# Nanobody edits against a DUF4116 domain-containing protein

A binder at this site faces a mixed chemical problem. Methionines, alanines and tyrosines offer nonpolar surface to bury, but they sit among glutamates and amides that are costly to strip of water without a polar partner. The target is a DUF4116 domain-containing protein from Dialister micraerophilus, possibly a single domain of it, and the binder is a nanobody. All structures and binding effects are computational predictions, with no experimental measurement involved.

Target sequence: MNELEREENQRIMPNYNEMTKEEALNAVNQYAGAYDQLPKYLKEDKDIALKTVEVDPWKIENMSEQLRNNKKIVMAAVSREGETYKFVGNELKNNQEVINQALQNDSDVKSLLTQEQKKKIPIKIEQQSRGRERILKEKED

Starting nanobody: EVQLVESGGGLVQAGGSLRLSCVASGIGAGLFFMAWYRQPPGNERDWVATIRLGGTNYADSVKGRFTVSRDNAKNTLYLQMNSLEPEDTATYYCWDLFRKIWGQGTLVTVSS

Predicted complex (target, then binder):
């Protein structure tokens, strides 16, 4: 009686399964904004987060502190959009490789750095950013 | 924002067929988790069919008669309804399980 009654009275989707990792990867690959709607267990998945950042580096802002302290995810973001450095987690905010990569992508990231961080910028990267500043200044003249 | 619009409903004789469409529009309108529901006059909304990456599922009352499919290039979900019965009379809705949004519905009336 009970099993047959349940089958006869089904008004809802039976055997509803949680979203799979494969489905989430497919969704964020087509539209990075899909990340914001994922269930929590998939939002914390490092492969999904990485794919999301590879599609739209700005989505790192919406990620958990743990993910914003994941070096692979952070490097993927700042290498594509240096300004995403402002969303990097505290454990990686002073990481020199992260800072250098962000500056190589966007010299304006320098304005996001502390004076102590600015002192540690390799001279090669400083010469690149100063050359860009001179070019922009010459165009304004 | 994504919006869902159903079409293809109408009046059909028992034993006939209809194909419903649900078009998703807007930025990021890919179809991932989709379902068809129906609301018979004066009743609650009932599940009809689901389509996801892993395949399709159907309510027992429509199995073998209805087929859900999608065309991702057109962002369109379909419901092919064959061997229609008067009990299939309802407003049919598409549901995006991922985005948790409904369409406005399309009325199907099956007469004897």
């Amino acid at each position: 009686m009970n099993e047959l009654e349940r089958e006869e009275n089904q008004r809802i989707m039976p055997n509803y399964n949680e979203m799979t990792k494969e489905e989430a990867l497919n969704a964020v690959n087509q539209y990075a904004g899909a990340y914001d709607q994922l269930p929590k267990y998939l939002k914390e998945d490092k492969d999904i987060a990485l794919k999301t950042v590879e599609v739209d580096p700005w989505k790192i802002e919406n990620m958990s502190e743990q993910l914003r302290n994941n070096k692979k995810i952070v490097m993927a973001a700042v290498s594509r959009e240096g300004e995403t450095y402002k969303f990097v987690g505290n454990e990686l905010k002073n990481n020199q490789e992260v800072i250098n990569q962000a500056l190589q992508n966007d010299s304006d990231v320098k304005s996001l750095l502390t004076q102590e961080q600015k002192k540690k910028i390799p001279i090669k990267i400083e010469q690149q950013s100063r050359g860009r500043e001179r070019i922009l200044k010459e165009k304004e003249d | 924002e994504v919006q869902l619009v159903e079409s293809g409903g109408g009046l059909v004789q028992a034993g006939g067929s209809l194909r419903l469409s649900c078009v998703a529009s807007g930025i990021g309108a890919g179809l991932f988790f989709m379902a068809w529901y129906r609301q018979p006059p004066g009743n609650e909304r009932d599940w009809v069919a689901t389509i996801r990456l892993g395949g399709t599922n159907y309510a027992d009352s429509v199995k073998g008669r209805f087929t859900v499919s999608r065309d991702n290039a057109k962002n369109t979900l379909y419901l092919q309804m064959n061997s229609l019965e008067p009990e299939d009379t309802a407003t049919y809705y598409c549901w995006d399980l991922f985005r948790k949004i409904w369409g406005q519905g399309t009325l199907v009336t099956v007469s004897s």

Numbering runs sequentially along each chain and follows no antibody scheme. The starting design meets the target's helices and loops with all three complementarity-determining regions (CDRs) and part of its framework. Each mutant is built from and compared with the current lead, initially this design, and every edit is to the binder.

## Phenylalanine 33 to tyrosine, threonine 50 to isoleucine, arginine 52 to serine, leucine 53 to threonine

These edits span CDR1 and CDR2. Phe33 lies against target Met19 and Glu23, Thr50 against target Met13, and Leu53 against target Glu22 and Glu23. Arg52 forms a salt bridge with target Glu23 and hydrogen bonds to the backbone of target Asn17 and Glu18.

The mutant comes out behind in the prediction and has no reliable placement. Serine cannot replace the salt bridge, which may matter, but no single edit can be blamed.

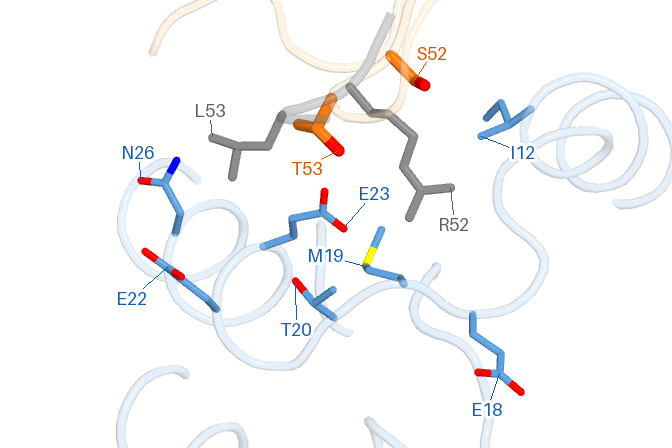
Arginine 52 to serine and leucine 53 to threonine near target Glu18, Glu22 and Glu23, with old side chains gray, new ones orange and target residues blue. Throughout, dashed lines are the polar contacts of just the one model drawn; only those that persist from model to model count as bonds in the text.

## Leucine 53 to arginine

This edit puts a positive charge in place of Leu53, which rests against target Glu22 and Glu23. It is predicted to be deleterious, and the binding geometry becomes uncertain. Nearby acids do not guarantee a useful salt bridge; leucine may be better suited to covering their nonpolar stems.

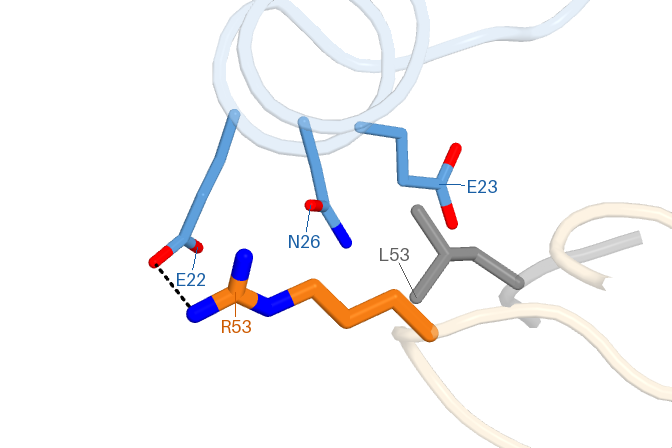
Leucine 53 to arginine beside target Glu22, Glu23 and Asn26.

## Phenylalanine 32 to aspartate

Phe32 in CDR1, here replaced by aspartate, covers target Ala27 and Gln30. The modelled interface deteriorates, with no dependable docking arrangement. A short, charged side chain probably covers the alanine poorly and brings negative charge to an already acidic helix.

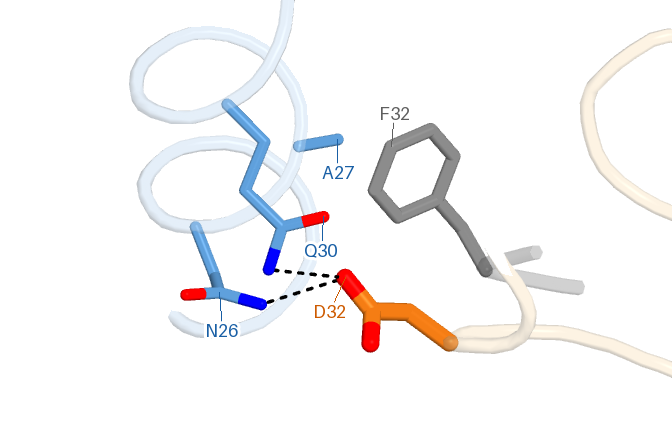
Phenylalanine 32 to aspartate near target Asn26, Ala27 and Gln30.

## Phenylalanine 33 to arginine

Arginine replaces the ring that touches target Met19 and Glu23. This mutant is predicted to bind more weakly, and its position is unresolved. Any attraction to the glutamate apparently fails to repay the loss of aromatic packing against the methionine.

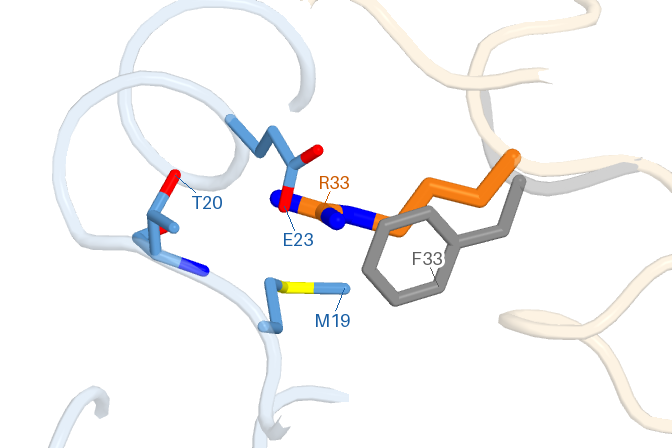
Phenylalanine 33 to arginine, laid onto the earlier design's pose, with target Met19, Thr20 and Glu23.

## Arginine 99 to tyrosine

Arg99 in CDR3 has no persistent contact with the target. With tyrosine in its place, the mutant comes out ahead in the prediction and becomes the current lead. Tyr99 lies against target Gln37, and binder Ile27 gains contact with target Tyr31. The ring plausibly adds buried surface where the flexible arginine supplied little.

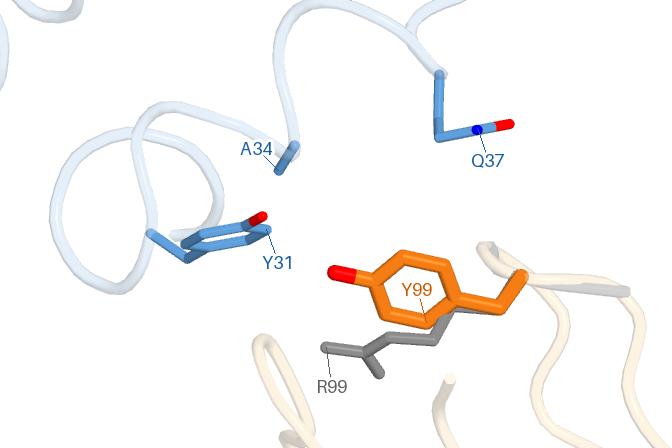
Arginine 99 to tyrosine near target Tyr31, Ala34 and Gln37.

## Glycine 54 to asparagine

This edit adds an amide side chain at Gly54, a CDR2 residue without a steady target partner. It is predicted to be neutral and is not kept. Asn54 only grazes target Glu22, which suggests room for the side chain but little for it to do.

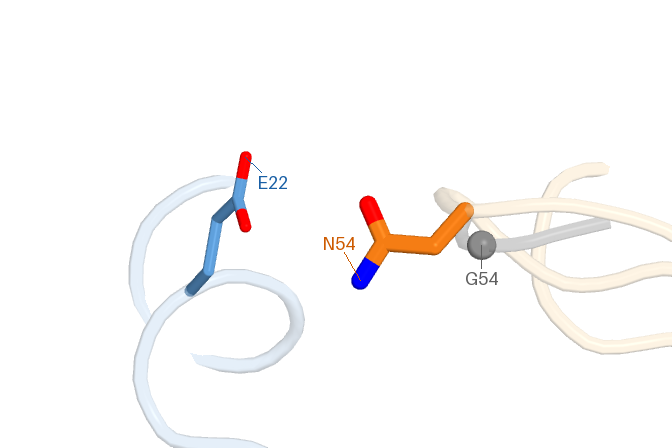
Glycine 54 to asparagine beside target Glu22.

## Phenylalanine 32 to valine, arginine 52 to valine, leucine 97 to phenylalanine, phenylalanine 98 to threonine

All three CDRs change in this mutant. In the current lead, Phe32 touches target Ala27, while Arg52 binds target Glu23 and the Glu18 backbone. Leu97 meets target Met13, and Phe98 sits among target Met19, Ala34, Gln37 and Leu38.

The modelled interface deteriorates sharply, and no trustworthy complex emerges. Lost aromatic surface and a lost salt bridge are likely causes, though the effects cannot be separated.

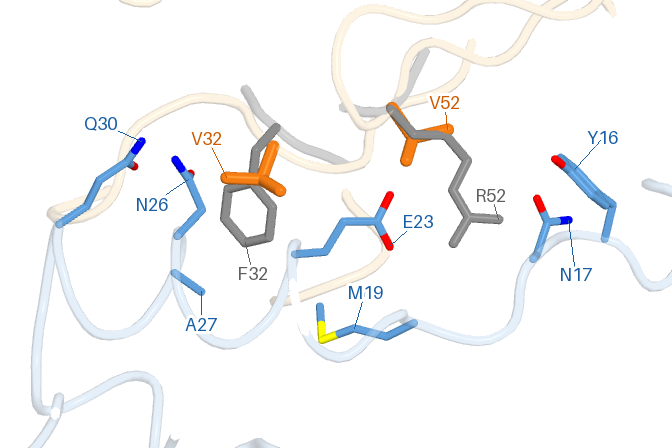
Arginine 52 to valine and phenylalanine 32 to valine, laid onto the earlier design's pose, with target Glu23, Asn26 and Ala27.

## Isoleucine 27 to proline, arginine 52 to lysine, asparagine 57 to threonine, phenylalanine 98 to leucine

Among the residues replaced here, Ile27 touches target Tyr31 and Asn57 has no regular partner. Arg52 engages target Glu18 and Glu23, and Phe98 occupies the target patch around Met19, Ala34 and Leu38.

The mutant falls far behind in the prediction, without a settled orientation. Lysine keeps the charge and leucine the hydrophobicity, so shape may matter too, but the proline or threonine could also be responsible.

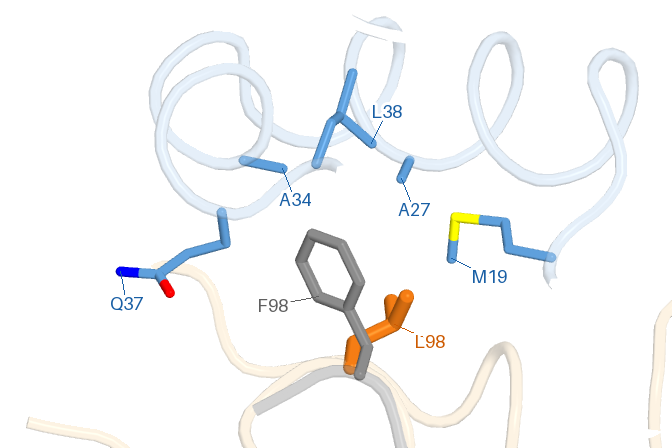
Phenylalanine 98 to leucine, laid onto the earlier design's pose, with target Met19, Ala34, Gln37 and Leu38.

## Leucine 97 to tryptophan

Tryptophan enlarges the CDR3 side chain that contacts target Met13. Predicted binding is weaker, and the nanobody cannot be placed with confidence. The indole may be too bulky for the space that leucine occupies.

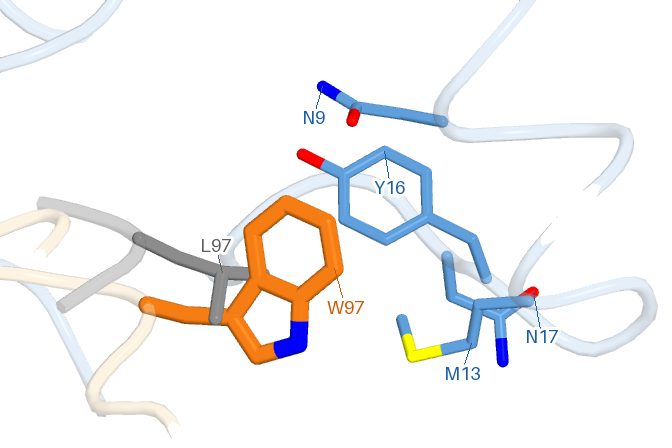
Leucine 97 to tryptophan near target Met13, Tyr16 and Asn17.

## Lysine 100 to valine

Lys100 in CDR3, which makes no lasting target contact, becomes a compact, nonpolar valine. The mutant is predicted to bind much more tightly and takes over as the current lead.

Val100 rests against target Gln37, and the whole nanobody shifts. Binder Phe33 reaches target Met13, Arg52 gains a salt bridge with target Glu18, and the Gly54 backbone hydrogen bonds to target Glu23. Binder Phe98 and Tyr99 leave target Gln37, and Ile27 leaves target Tyr31. The benefit probably owes much to this reseating, beyond the valine's own contact.

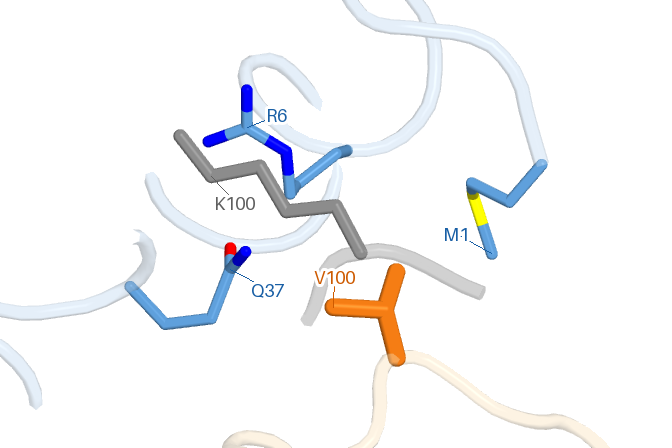
Lysine 100 to valine with target Met1, Arg6 and Gln37.

## Threonine 50 to proline

Thr50, here changed to proline, now touches and hydrogen bonds to target Asn15. The edit is predicted to be strongly deleterious, leaving the binding mode undefined. Proline has neither a hydroxyl nor a backbone NH, so it probably forfeits the bond and may distort the strand entering CDR2.

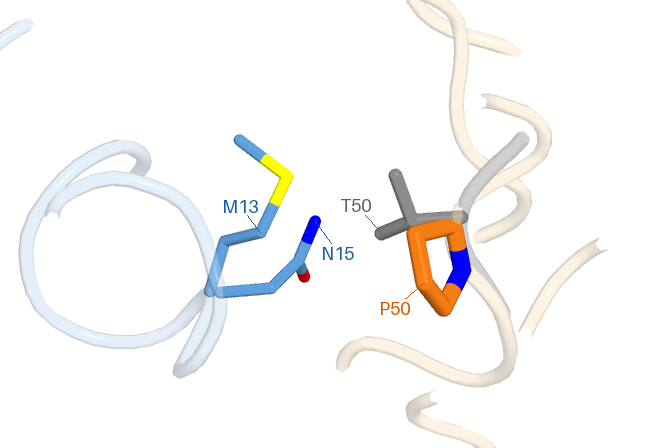
Threonine 50 to proline, laid onto the earlier design's pose, with target Met13 and Asn15.

## Alanine 35 to asparagine, glycine 54 to asparagine, leucine 97 to isoleucine, phenylalanine 98 to isoleucine

Before these edits, Ala35 skims target Met13 and the Gly54 backbone bonds to target Glu23. Leu97 contacts target Tyr16, and Phe98 contacts target Met19, Ala27, Ala34 and Leu38.

The mutant comes out far behind in the prediction, with no credible docked structure. Beta-branched isoleucines may fit the CDR3 positions poorly, but neither is tested alone.

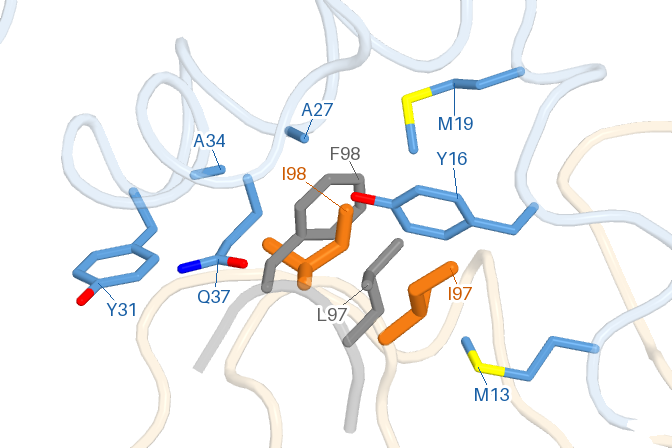
Phenylalanine 98 to isoleucine and leucine 97 to isoleucine near target Tyr16, Met19, Ala27 and Ala34.

## Phenylalanine 33 to asparagine

Asparagine replaces a ring that now spans target Met13 and Met19. The modelled interface deteriorates severely, and the placement is unreliable. As with arginine at this position, a polar group seems a poor substitute for an aromatic face against methionine.

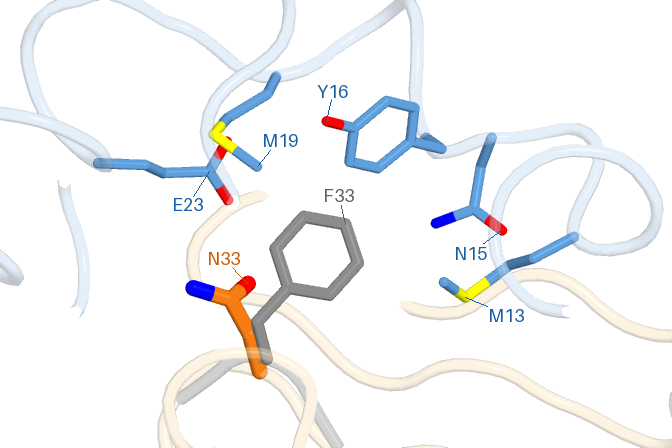
Phenylalanine 33 to asparagine, laid onto the earlier design's pose, with target Met13, Met19 and Glu23.

## Asparagine 57 to glutamine

This edit lengthens Asn57 in CDR2, which now lies against target Asn15. The mutant is predicted to bind more weakly. Gln57 keeps that contact and adds a hydrogen bond, but binder Arg52 loses its salt bridge with target Glu18. The new bond may be worth less than the lost charge pair.

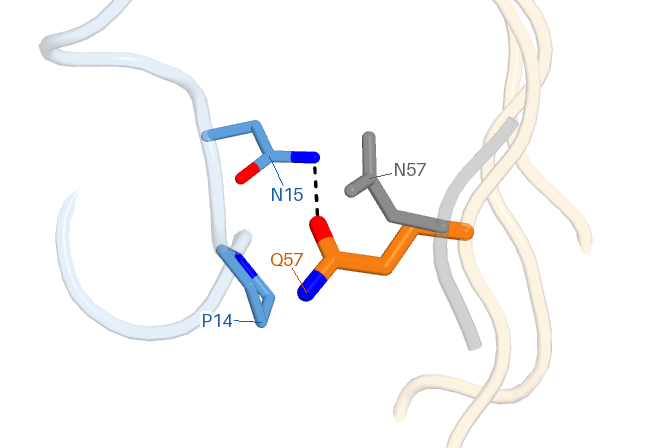
Asparagine 57 to glutamine beside target Pro14 and Asn15.

## Asparagine 57 to tyrosine

The same neighbor of target Asn15 becomes aromatic, and the edit is predicted to be markedly deleterious. Tyr57 still touches target Asn15, and binder Phe32 gains target Asn26. Binder Arg52 trades its salt bridge with target Glu18 for a hydrogen bond to that residue's backbone. Both larger side chains at position 57 thus seem to disturb the arginine, although the contacts do not explain why tyrosine costs more.

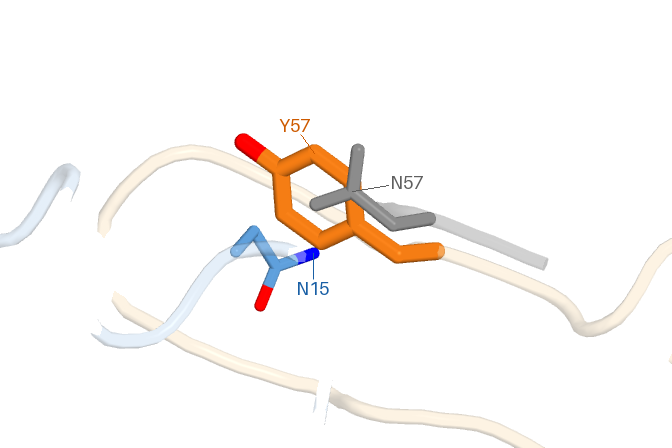
Asparagine 57 to tyrosine beside target Asn15.

## Phenylalanine 98 to alanine

Alanine removes the ring that lies among target Met19, Ala27, Ala34 and Leu38. Predicted binding is far weaker, and no consistent fit is found. A methyl group presumably leaves this hydrophobic patch largely unfilled.

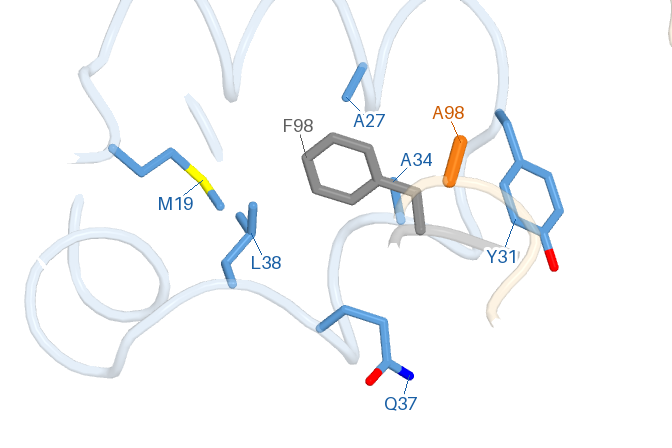
Phenylalanine 98 to alanine, laid onto the earlier design's pose, with target Met19, Ala27, Ala34 and Leu38.

## Phenylalanine 98 to tryptophan

Tryptophan presents a larger ring to the same target patch of Met19, Ala27, Ala34 and Leu38. The mutant lands far behind in the prediction, and its docking is doubtful. Taken with the alanine and the combinations carrying threonine, leucine or isoleucine here, this suggests a space closely matched to phenylalanine.

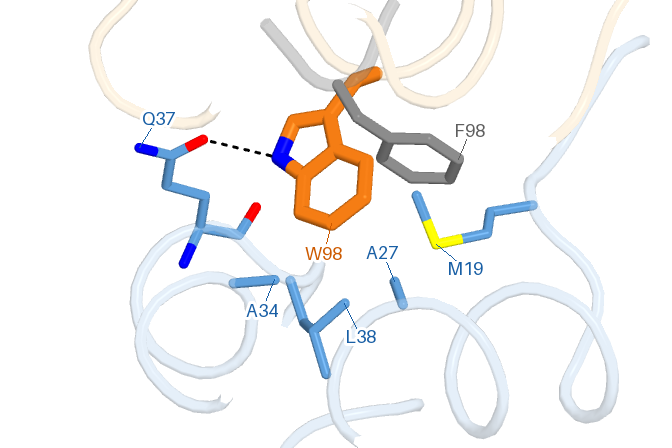
Phenylalanine 98 to tryptophan among target Met19, Ala27, Ala34 and Leu38.

## Glycine 28 to arginine, alanine 29 to threonine, glycine 54 to asparagine, asparagine 57 to serine

Gly28 and Ala29 in CDR1 both brush target Gln30. In CDR2, the Gly54 backbone bonds to target Glu23, and Asn57 touches target Asn15. With all of them replaced, the modelled interface improves, and the mutant becomes the current lead.

Thr29 settles against target Ala27, while binder Phe32 gains target Glu23, Asn26 and Ala27, and Phe98 loses target Leu38. Arg28, Asn54 and Ser57 make only glancing contact with target Gln30, Glu22 and Asn15, respectively. Closer CDR1 packing is a plausible explanation, but no individual edit can take the credit.

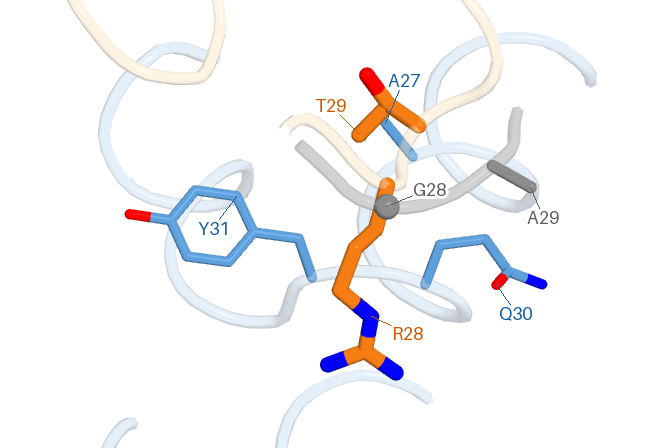
Alanine 29 to threonine and glycine 28 to arginine, with the old binder laid onto the new pose, near target Ala27, Gln30 and Tyr31.

## The final design and what the target asks of a binder

The best design overall carries Arg28, Thr29, Asn54, Ser57, Tyr99 and Val100. It is predicted to bind far more tightly than the start, with a confidently modelled interface.

Final nanobody: EVQLVESGGGLVQAGGSLRLSCVASGIRTGLFFMAWYRQPPGNERDWVATIRLNGTSYADSVKGRFTVSRDNAKNTLYLQMNSLEPEDTATYYCWDLFYVIWGQGTLVTVSS

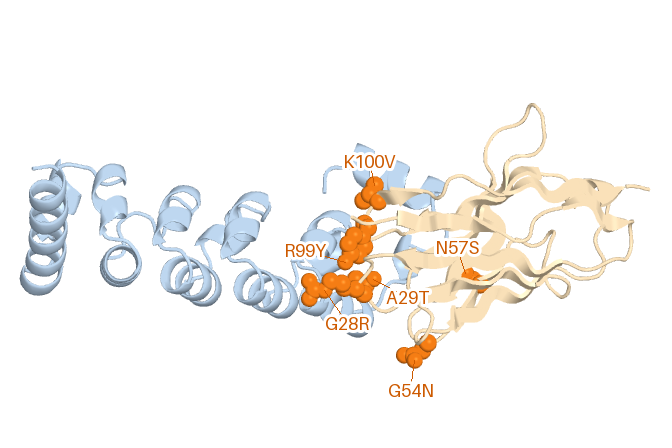
The final complex, with the target pale blue, the binder pale orange and side chains that differ from the start as orange spheres.

The predictions favor a core of phenylalanines. Binder Phe98 fits against target Met19, Ala27 and Ala34, Phe33 spans target Met13 and Met19, and Phe32 covers the target helix from Glu23 to Ala27. Leucines suit binder position 53, against target Glu22 and Glu23, and position 97, against target Tyr16 and Gln37.

Polar contacts surround this core. Binder Arg52 pairs with target Glu18 and Glu23, although it is never edited alone, and Thr50 hydrogen bonds to target Asn15. In the framework, Tyr37 bonds to the backbone of target Ile12, and Trp47 lies against target Pro14.

The clearest predicted gains come from replacing unengaged positive residues in CDR3 with uncharged ones able to pack: Tyr99, finally against target Tyr31, and Val100, against target Gln37. The predictions disfavor charge at binder positions 32, 33 and 53, a small amide at 33, proline at 50, extra bulk at 57 or 97, and either shrinking or enlarging Phe98.